# Fitting an antibody to the strands and helices of a bacterial endonuclease

The surface this antibody covers runs along a beta strand and spreads onto the helices and chain ends around it. It offers exposed backbone for hydrogen bonding, small hydrophobic patches and scattered charges. It belongs to an endonuclease from the bacterial candidate phyla, and the binder is an Fv, a pair of heavy and light variable domains.

Target sequence: MYYVYILRSGSNNKYYIGYTSDLNQRIKSHNSGRNKSTKVGIPWKVVHNEQFEDKKSAWLREKQIKDYKGGEAFKKLINGGVA

Starting design: VH: EVQLLESGGGLVQPGGSLRLSCAASGFTFSDYSMNWVRQAPGKGLEWVSSIQAYSGYAYYADSLKGRFTISRDNSKNTLYLQMNSLRAEDTAVYYCARQQRQSLDIWGQGTLVTVSS VL: QSVLTQPPSASGTPGQRVTISCTGTSSDIEIYDYLSWYQQLPGTAPKLLIYGDNERPSGVPNRFSGSKSGTSASLAISGLRSEDFADYYCGTWDNILNRRVFGGGTRLEIK

Folding the sequences together gives this model.
């Protein structure tokens, strides 16, 4: 079982997109400062996730979300309001 | 406007089957994960099932024991719940709900399912 | 995560502030933006009031607010009005058990 996830930084409001087989462990790792690419953005919150049965599907979805480059398709994933 | 409209509820005998439908309008249906939530008379909200927008992966409450199947038809903007082997404890109003982040931001008005002899 | 516990009832008078608790969320509640609050007026469908820590959908007045700390969350309603008579539910997604969980609901009475 694999997860594609979007994090939002509480310190700099940037987003991070990744995938993992263990979401809880991965998020704790990001917030512990062991990942260089996310260390400066601690603390991180999970704002979106999607589940996949296989690694390839998760990897392809992660790439697709990254290719939105913060556009309207990305905003739909992270927008929490009606209208 | 953004709307969800459930249908297919009614009176059914124990052991019977029903298929609920939820017609979506006013938004791009295929972009949203969807949920069924039920509420027995005088009781609280109980989550039934979810289906993810992109992967189509489905989740079910343990209490259903494989009796219900969630599905969607993105070409018809419609969510379904196939309910088999119905029991008296399945009597409830069944709500269709749109998921945005891990919250349910749009709800239908519900359809009543009554399982009784 | 497991059961979300809410008091079965709460009451207040017009103009006052009331809080409704939701307990039993995991210690990881702060790292997941999954907790939400719903209002159900008599005879109607639930409506989203609060998502994330304290975010409100368009059209929900700012007298509704949420907070989280440890394994607990709270919904606060200030400037209480007679139309706030409703049942209130907290809800979340459990990433370990892959299920959605609602609290048992709190009936708010306006005296």

Binder residues carry H: or L: for the heavy or light chain, and target residues have no prefix. Numbering is sequential along each chain and follows no antibody scheme. All structures and binding outcomes here are computed, and none is measured. At each step a script edits the current lead, the best design so far.

## The light chain's first loop and the heavy chain's second

Step 1 combines H:S55I, L:D28N and L:Y32E, and is predicted to impair binding severely. In the starting design, H:Ser55 in CDR-H2 hydrogen-bonds to the backbone of Gln51 and rests against Phe52. In CDR-L1, L:Tyr32 covers Leu23 and Val46 and hydrogen-bonds to Asn24, while L:Asp28 has no stable contact. Glutamate may suit that hydrophobic patch poorly, but the variant cannot be placed reliably, and no single edit can be blamed.

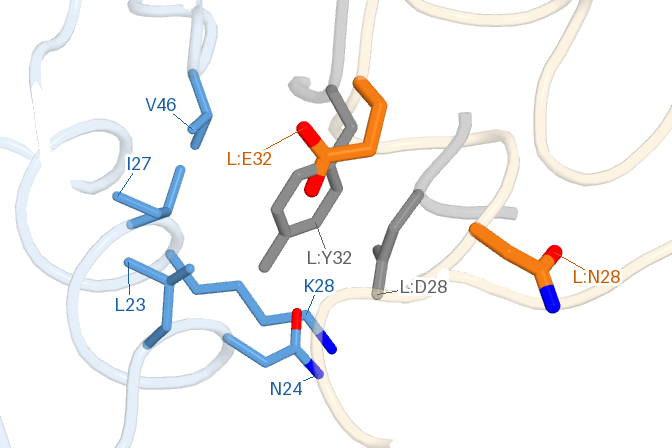
L:Y32E and L:D28N, with old side chains in gray, new ones in orange, and target residues Leu23, Asn24, Ile27, Lys28 and Val46 in blue. Only one of the repeated predictions is pictured each time, with dashes for its possible hydrogen bonds; a bond that most other predictions lack is treated as absent in the text.

Step 2 tries H:S55I with L:Y34H and L:N98S, a set predicted to be strongly damaging. L:Tyr34 normally lies against Val46 and hydrogen-bonds to Asn49, whereas L:Asn98 only grazes Tyr3 and Gln51. Again no dependable pose emerges. The isoleucine shared with step 1 is a suspect, since it replaces a small hydroxyl-bearing side chain with branched bulk, but it is not tested alone.

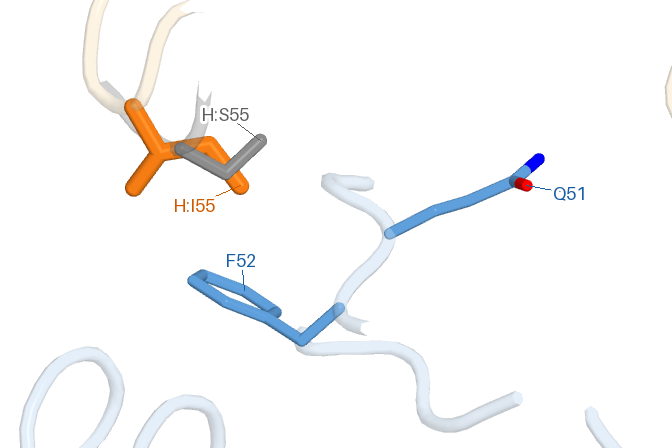
H:S55I beside target residues Gln51 and Phe52.

## The target's C-terminal end and the rim

Step 3 makes H:Q100Y, L:Y32H and L:Y51L, which together are predicted to impair binding. H:Gln100 in CDR-H3 hydrogen-bonds to the backbone of Lys76 and Asn79, and the framework residue L:Tyr51 leans on Gly80. A rigid ring may be hard to fit in place of that glutamine, though the new contacts are uncertain and the tyrosine over Leu23 changes too.

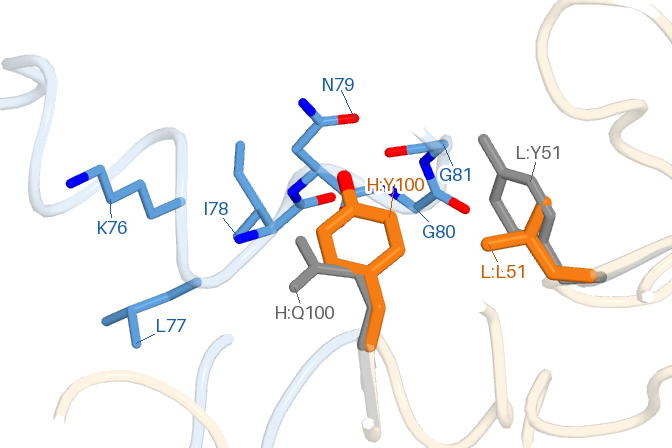
H:Q100Y and L:Y51L, laid onto the earlier pose, beside target residues Lys76 through Gly81.

Step 4, L:S58G, is predicted to be tolerated, with binding about unchanged. This CDR-L2 serine only brushes Val82, and glycine makes no lasting contact, so there seems little to lose. The edit is not kept.

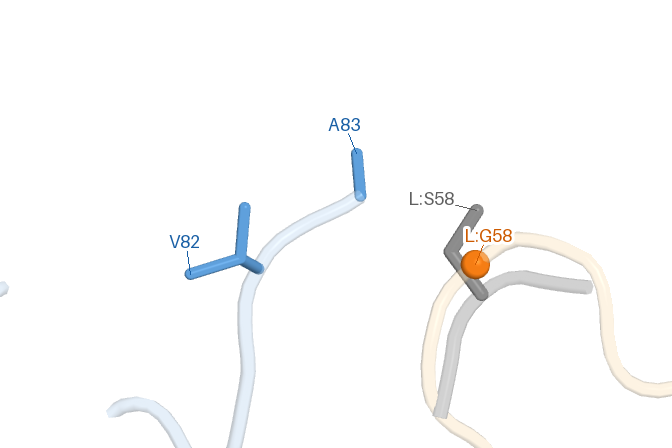
L:S58G near target residues Val82 and Ala83.

## Around Gln51

Step 5 makes L:N98T in CDR-L3 and is predicted to be neutral. Threonine keeps a faint touch on Gln51 but not on Tyr3, and elsewhere H:Tyr54 comes away from Phe52 at no evident cost. The current lead stays as it is.

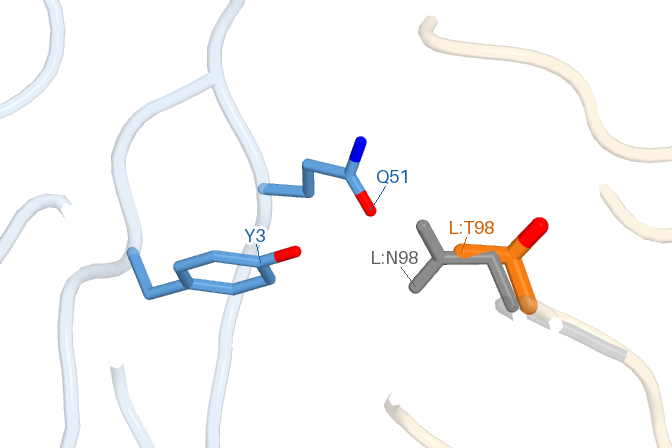
L:N98T with target residues Tyr3 and Gln51.

In step 6, H:S55D, L:Y32F and L:D53N are predicted to be damaging. The pose is unresolved, but each edit disturbs a polar contact. Aspartate brings a charge to where serine bonds with the Gln51 backbone, phenylalanine lacks a hydroxyl to offer Asn24, and asparagine cannot keep the salt bridge from L:Asp53 to Lys45. Any of these could contribute.

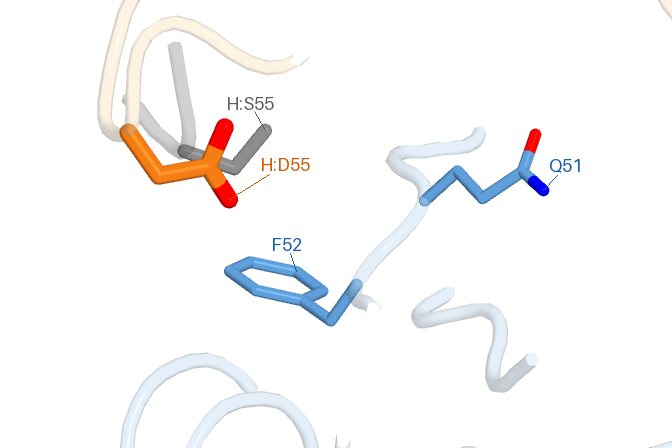
H:S55D, laid onto the earlier pose, next to target residues Gln51 and Phe52.

## Gly80 and the patch at Leu23

Step 7 brings together H:Y32L, H:Q100G and L:Y34V, and is predicted to improve binding. H:Leu32 in CDR-H1 settles against Gly80, where the tyrosine had no steady partner. H:Gly100 gives up the glutamine's hydrogen bonds and only skims Gly80, while L:Val34 trades Val46 and Asn49 for Lys45.

The whole binder shifts. H:Gln52 gains a hydrogen bond to the Asn49 backbone and H:Tyr57 gains one to Gln51, while H:Arg101 loses one to the Ile78 backbone. Smaller side chains may let the antibody seat better, though their shares cannot be separated. All three edits enter the current lead.

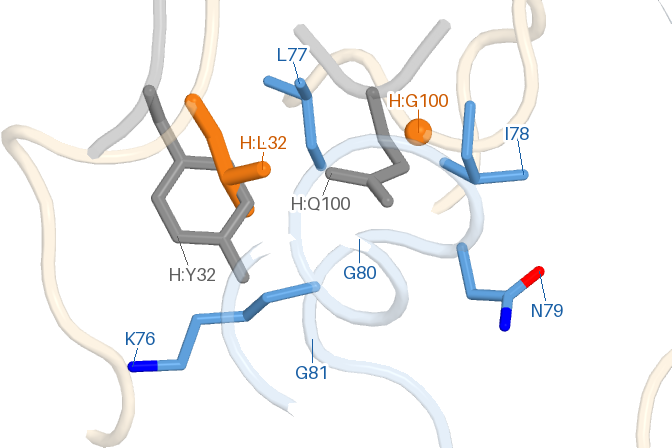
H:Q100G and H:Y32L beside target residues Lys76 through Gly81.

Step 8, L:N95L in CDR-L3, is predicted to impair binding. The asparagine sits against Leu23 and Val46 and hydrogen-bonds to Asn49. Leucine makes only glancing contact with these residues and Ile27, and heavy-chain hydrogen bonds to Gln51 and Ile78 also disappear. In this setting it seems to surrender a polar bond without gaining a snug fit.

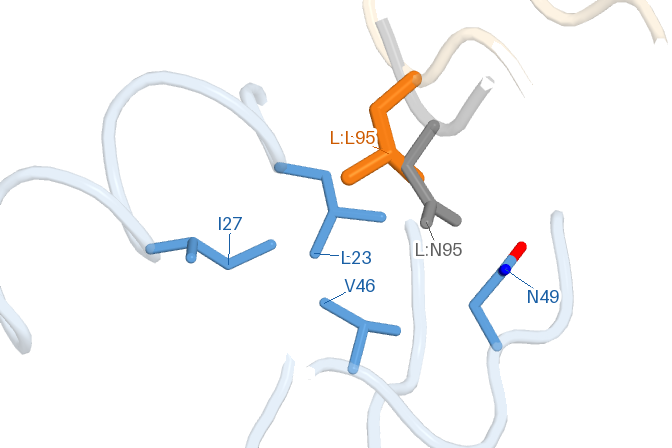
L:N95L among target residues Leu23, Ile27, Val46 and Asn49.

## The tyrosines of CDR-H2

Step 9 makes H:Y54R alone and is predicted to be highly damaging. H:Tyr54 lies against Phe52 and Arg61 and hydrogen-bonds to Gln64. With arginine there, no trustworthy pose is found. Losing the broad ring while bringing a positive charge toward Arg61 is a plausible cause.

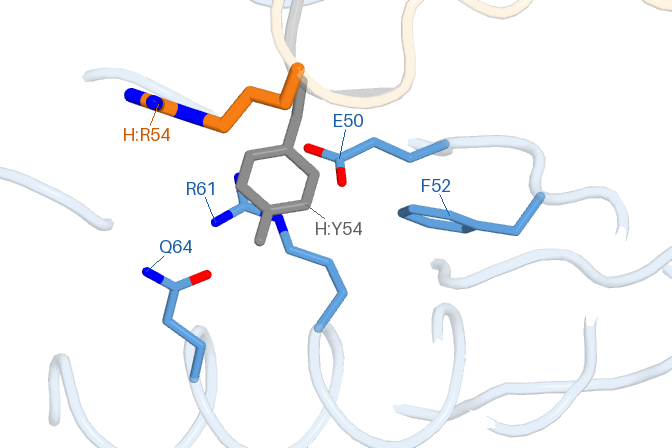
H:Y54R with target residues Glu50, Phe52, Arg61 and Gln64.

Step 10, H:Y59Q, is predicted to be advantageous and is carried forward. Glutamine keeps the hydrogen bond to Gln51 without the tyrosine's packing, and H:Tyr57 loses its own bond to that residue. Two amides can pair well, but these contacts do not explain the gain.

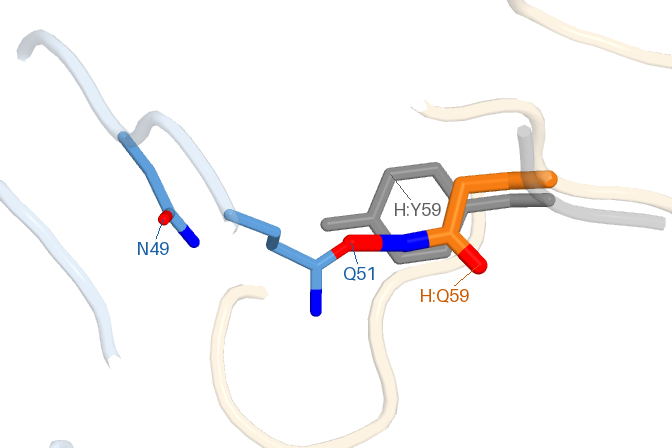
H:Y59Q near target residues Asn49 and Gln51.

## The light chain over Val46

Step 11 combines L:E30L, L:V34E and L:N95L, and is predicted to improve binding. Neither residue at L:30 engages the target steadily. L:Glu34 exchanges valine's packing against Lys45 for light touches along Lys45, Val46 and Val47. L:Leu95 loses the Asn49 hydrogen bond but this time nestles against Leu23 and Val46.

The leucine that was unfavorable alone thus joins the current lead, along with both companions. Its fit probably depends on its surroundings, which now also include H:Gln59.

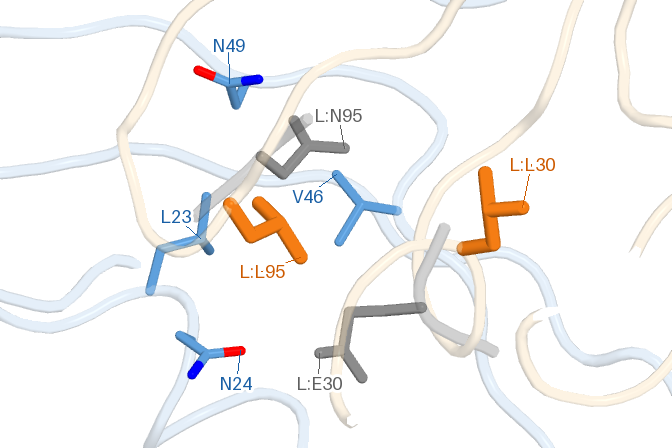
L:N95L and L:E30L with target residues Leu23, Asn24, Val46 and Asn49.

## The heavy-chain loops from Val47 to Gln64

In step 12, H:R101P in CDR-H3 is predicted to be damaging. The arginine lies across Val47 and Asn79, although it is close to the like charge of Arg8. Proline escapes that repulsion but holds only Asn79. Elsewhere H:Gln102 gains a hydrogen bond to the Val46 backbone, and L:Lys68 approaches the similarly charged Lys45. The arginine's reach may be worth more than its charge costs, or proline may constrain the loop.

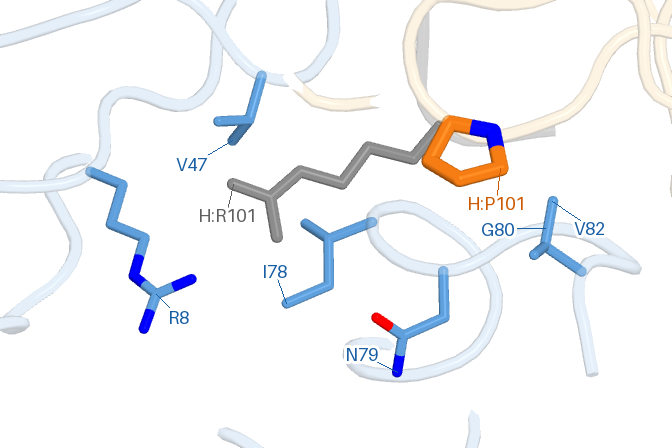
H:R101P with target residues Arg8, Val47, Ile78 and Asn79.

Step 13, H:Y54H, is predicted to impair binding. Histidine contacts Glu50 and Arg61 and hydrogen-bonds to the latter, but loses the tyrosine's hold on Phe52 and Gln64. Together with step 9, this suggests that the site prefers a large, neutral ring whose polar tip reaches Gln64.

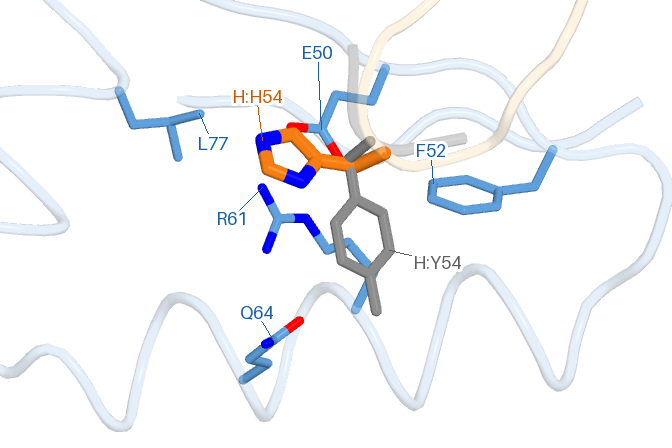
H:Y54H among target residues Glu50, Phe52, Arg61 and Gln64.

Step 14 makes H:Y57R, H:Q59Y and H:R101I, which are predicted to impair binding greatly. They remove the ring lying on Met1 and Gln51, reverse step 10, and shorten the side chain spanning Val47 and Asn79. Each is a possible cost, and the modelled complex is too uncertain to show what replaces those contacts.

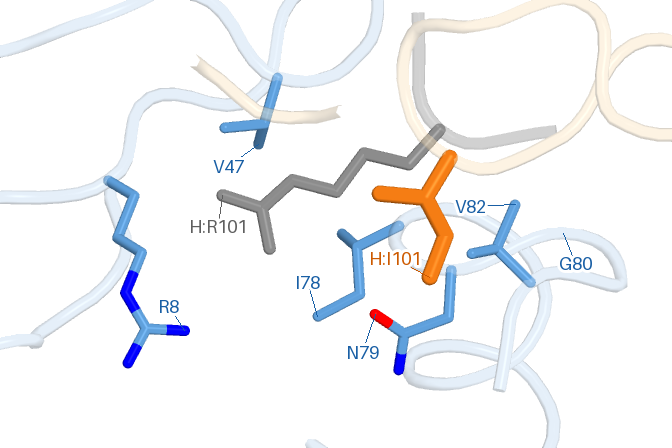
H:R101I, laid onto the earlier pose, near target residues Arg8, Val47, Ile78 and Asn79.

Step 15, H:L104F in CDR-H3, is predicted to be advantageous and becomes the current lead. Neither side chain has a persistent target contact, so the effect is probably indirect, perhaps through the way the loop sits against the light chain. L:Trp93 now meets Leu23, H:Gln102 bonds to the Val46 backbone, and L:Lys68 nears Lys45. The latter two changes also appear in step 12, so they do not guarantee a gain.

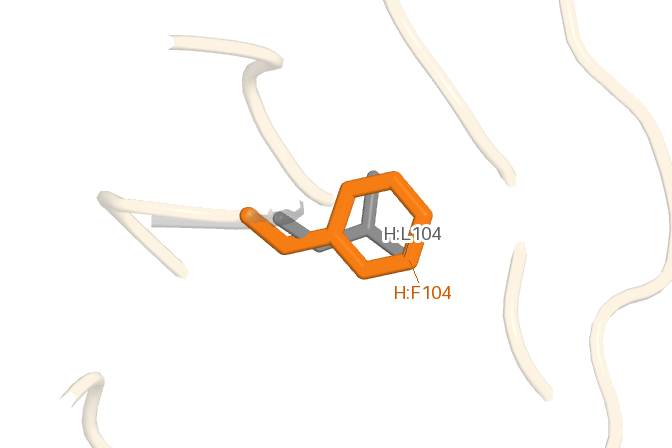
H:L104F, with no target residue close enough to be drawn.

Step 16 combines H:Q52S, H:S55A and L:Y51N, and is predicted to be severely damaging. In the current lead, H:Gln52 hydrogen-bonds to the backbone of Asn49 and Gln51, H:Ser55 bonds to that of Gln51, and L:Tyr51 rests on Val82. None of the replacements holds a contact. The binder shifts, and despite some new packing elsewhere, H:Tyr54 loses Phe52, Arg61 and Gln64. The bonds to the strand may help position that tyrosine, though the edits are not isolated.

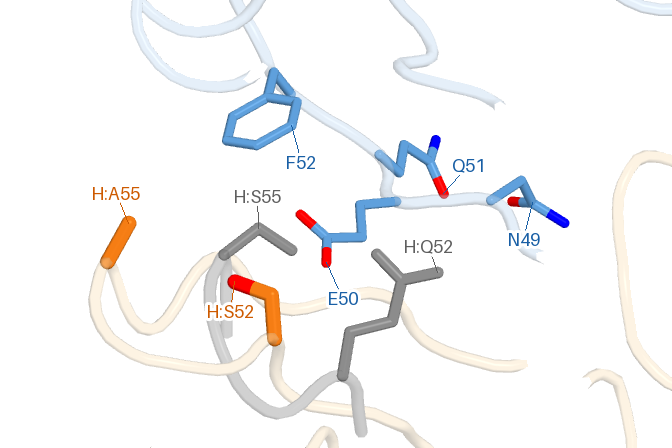
H:Q52S and H:S55A along target residues Asn49, Glu50, Gln51 and Phe52.

## The whole interface

The best design is the one from step 15, predicted to bind far better than the start, with a confidently modelled interface. It carries H:Y32L, H:Y59Q, H:Q100G, H:L104F, L:E30L, L:Y34E (by way of valine) and L:N95L.

Final design: VH: EVQLLESGGGLVQPGGSLRLSCAASGFTFSDLSMNWVRQAPGKGLEWVSSIQAYSGYAQYADSLKGRFTISRDNSKNTLYLQMNSLRAEDTAVYYCARQGRQSFDIWGQGTLVTVSS VL: QSVLTQPPSASGTPGQRVTISCTGTSSDILIYDELSWYQQLPGTAPKLLIYGDNERPSGVPNRFSGSKSGTSASLAISGLRSEDFADYYCGTWDLILNRRVFGGGTRLEIK

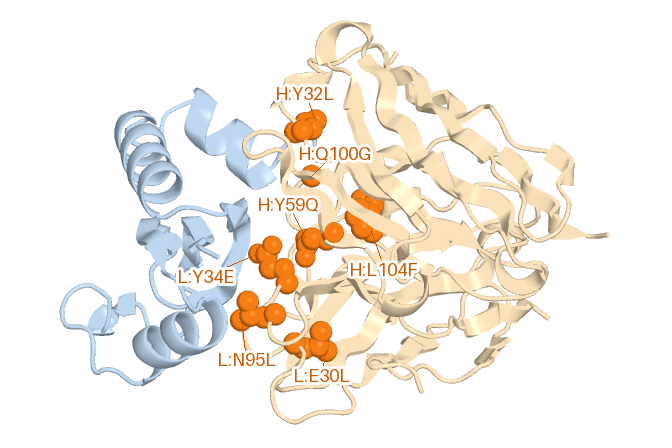
The final complex, with the target in pale blue, the binder in pale orange, and side chains that differ from the start as orange spheres.

## What this target wants

The predictions favor a CDR-H2 that follows the strand from Asn49 to Phe52. H:Gln52 and H:Ser55 supply polar groups for its backbone, H:Tyr57 covers Met1 and Gln51, and glutamine is preferred to tyrosine at H:59. The clearest single-position evidence is for tyrosine at H:54, spanning Phe52, Arg61 and Gln64.

Toward the target's C-terminus, they favor a long side chain at H:101 across Val47, Ile78 and Asn79, and phenylalanine at H:104, away from the target. H:Leu32 and H:Gly100 are supported only as part of a group.

On the light chain, the favored design covers the patch of Leu23, Ile27 and Val46 with aromatic and aliphatic side chains: L:Tyr32, L:Trp93 and, given suitable neighbors, L:Leu95. Nearby, L:Asp28 and L:Asp53 form salt bridges with Lys28 and Lys45, respectively.

The predictions argue against arginine or histidine at H:54 and proline at H:101. With less certainty, because those edits come in groups, they also discourage replacing L:Tyr32 or the strand-binding side chains at H:52 and H:55.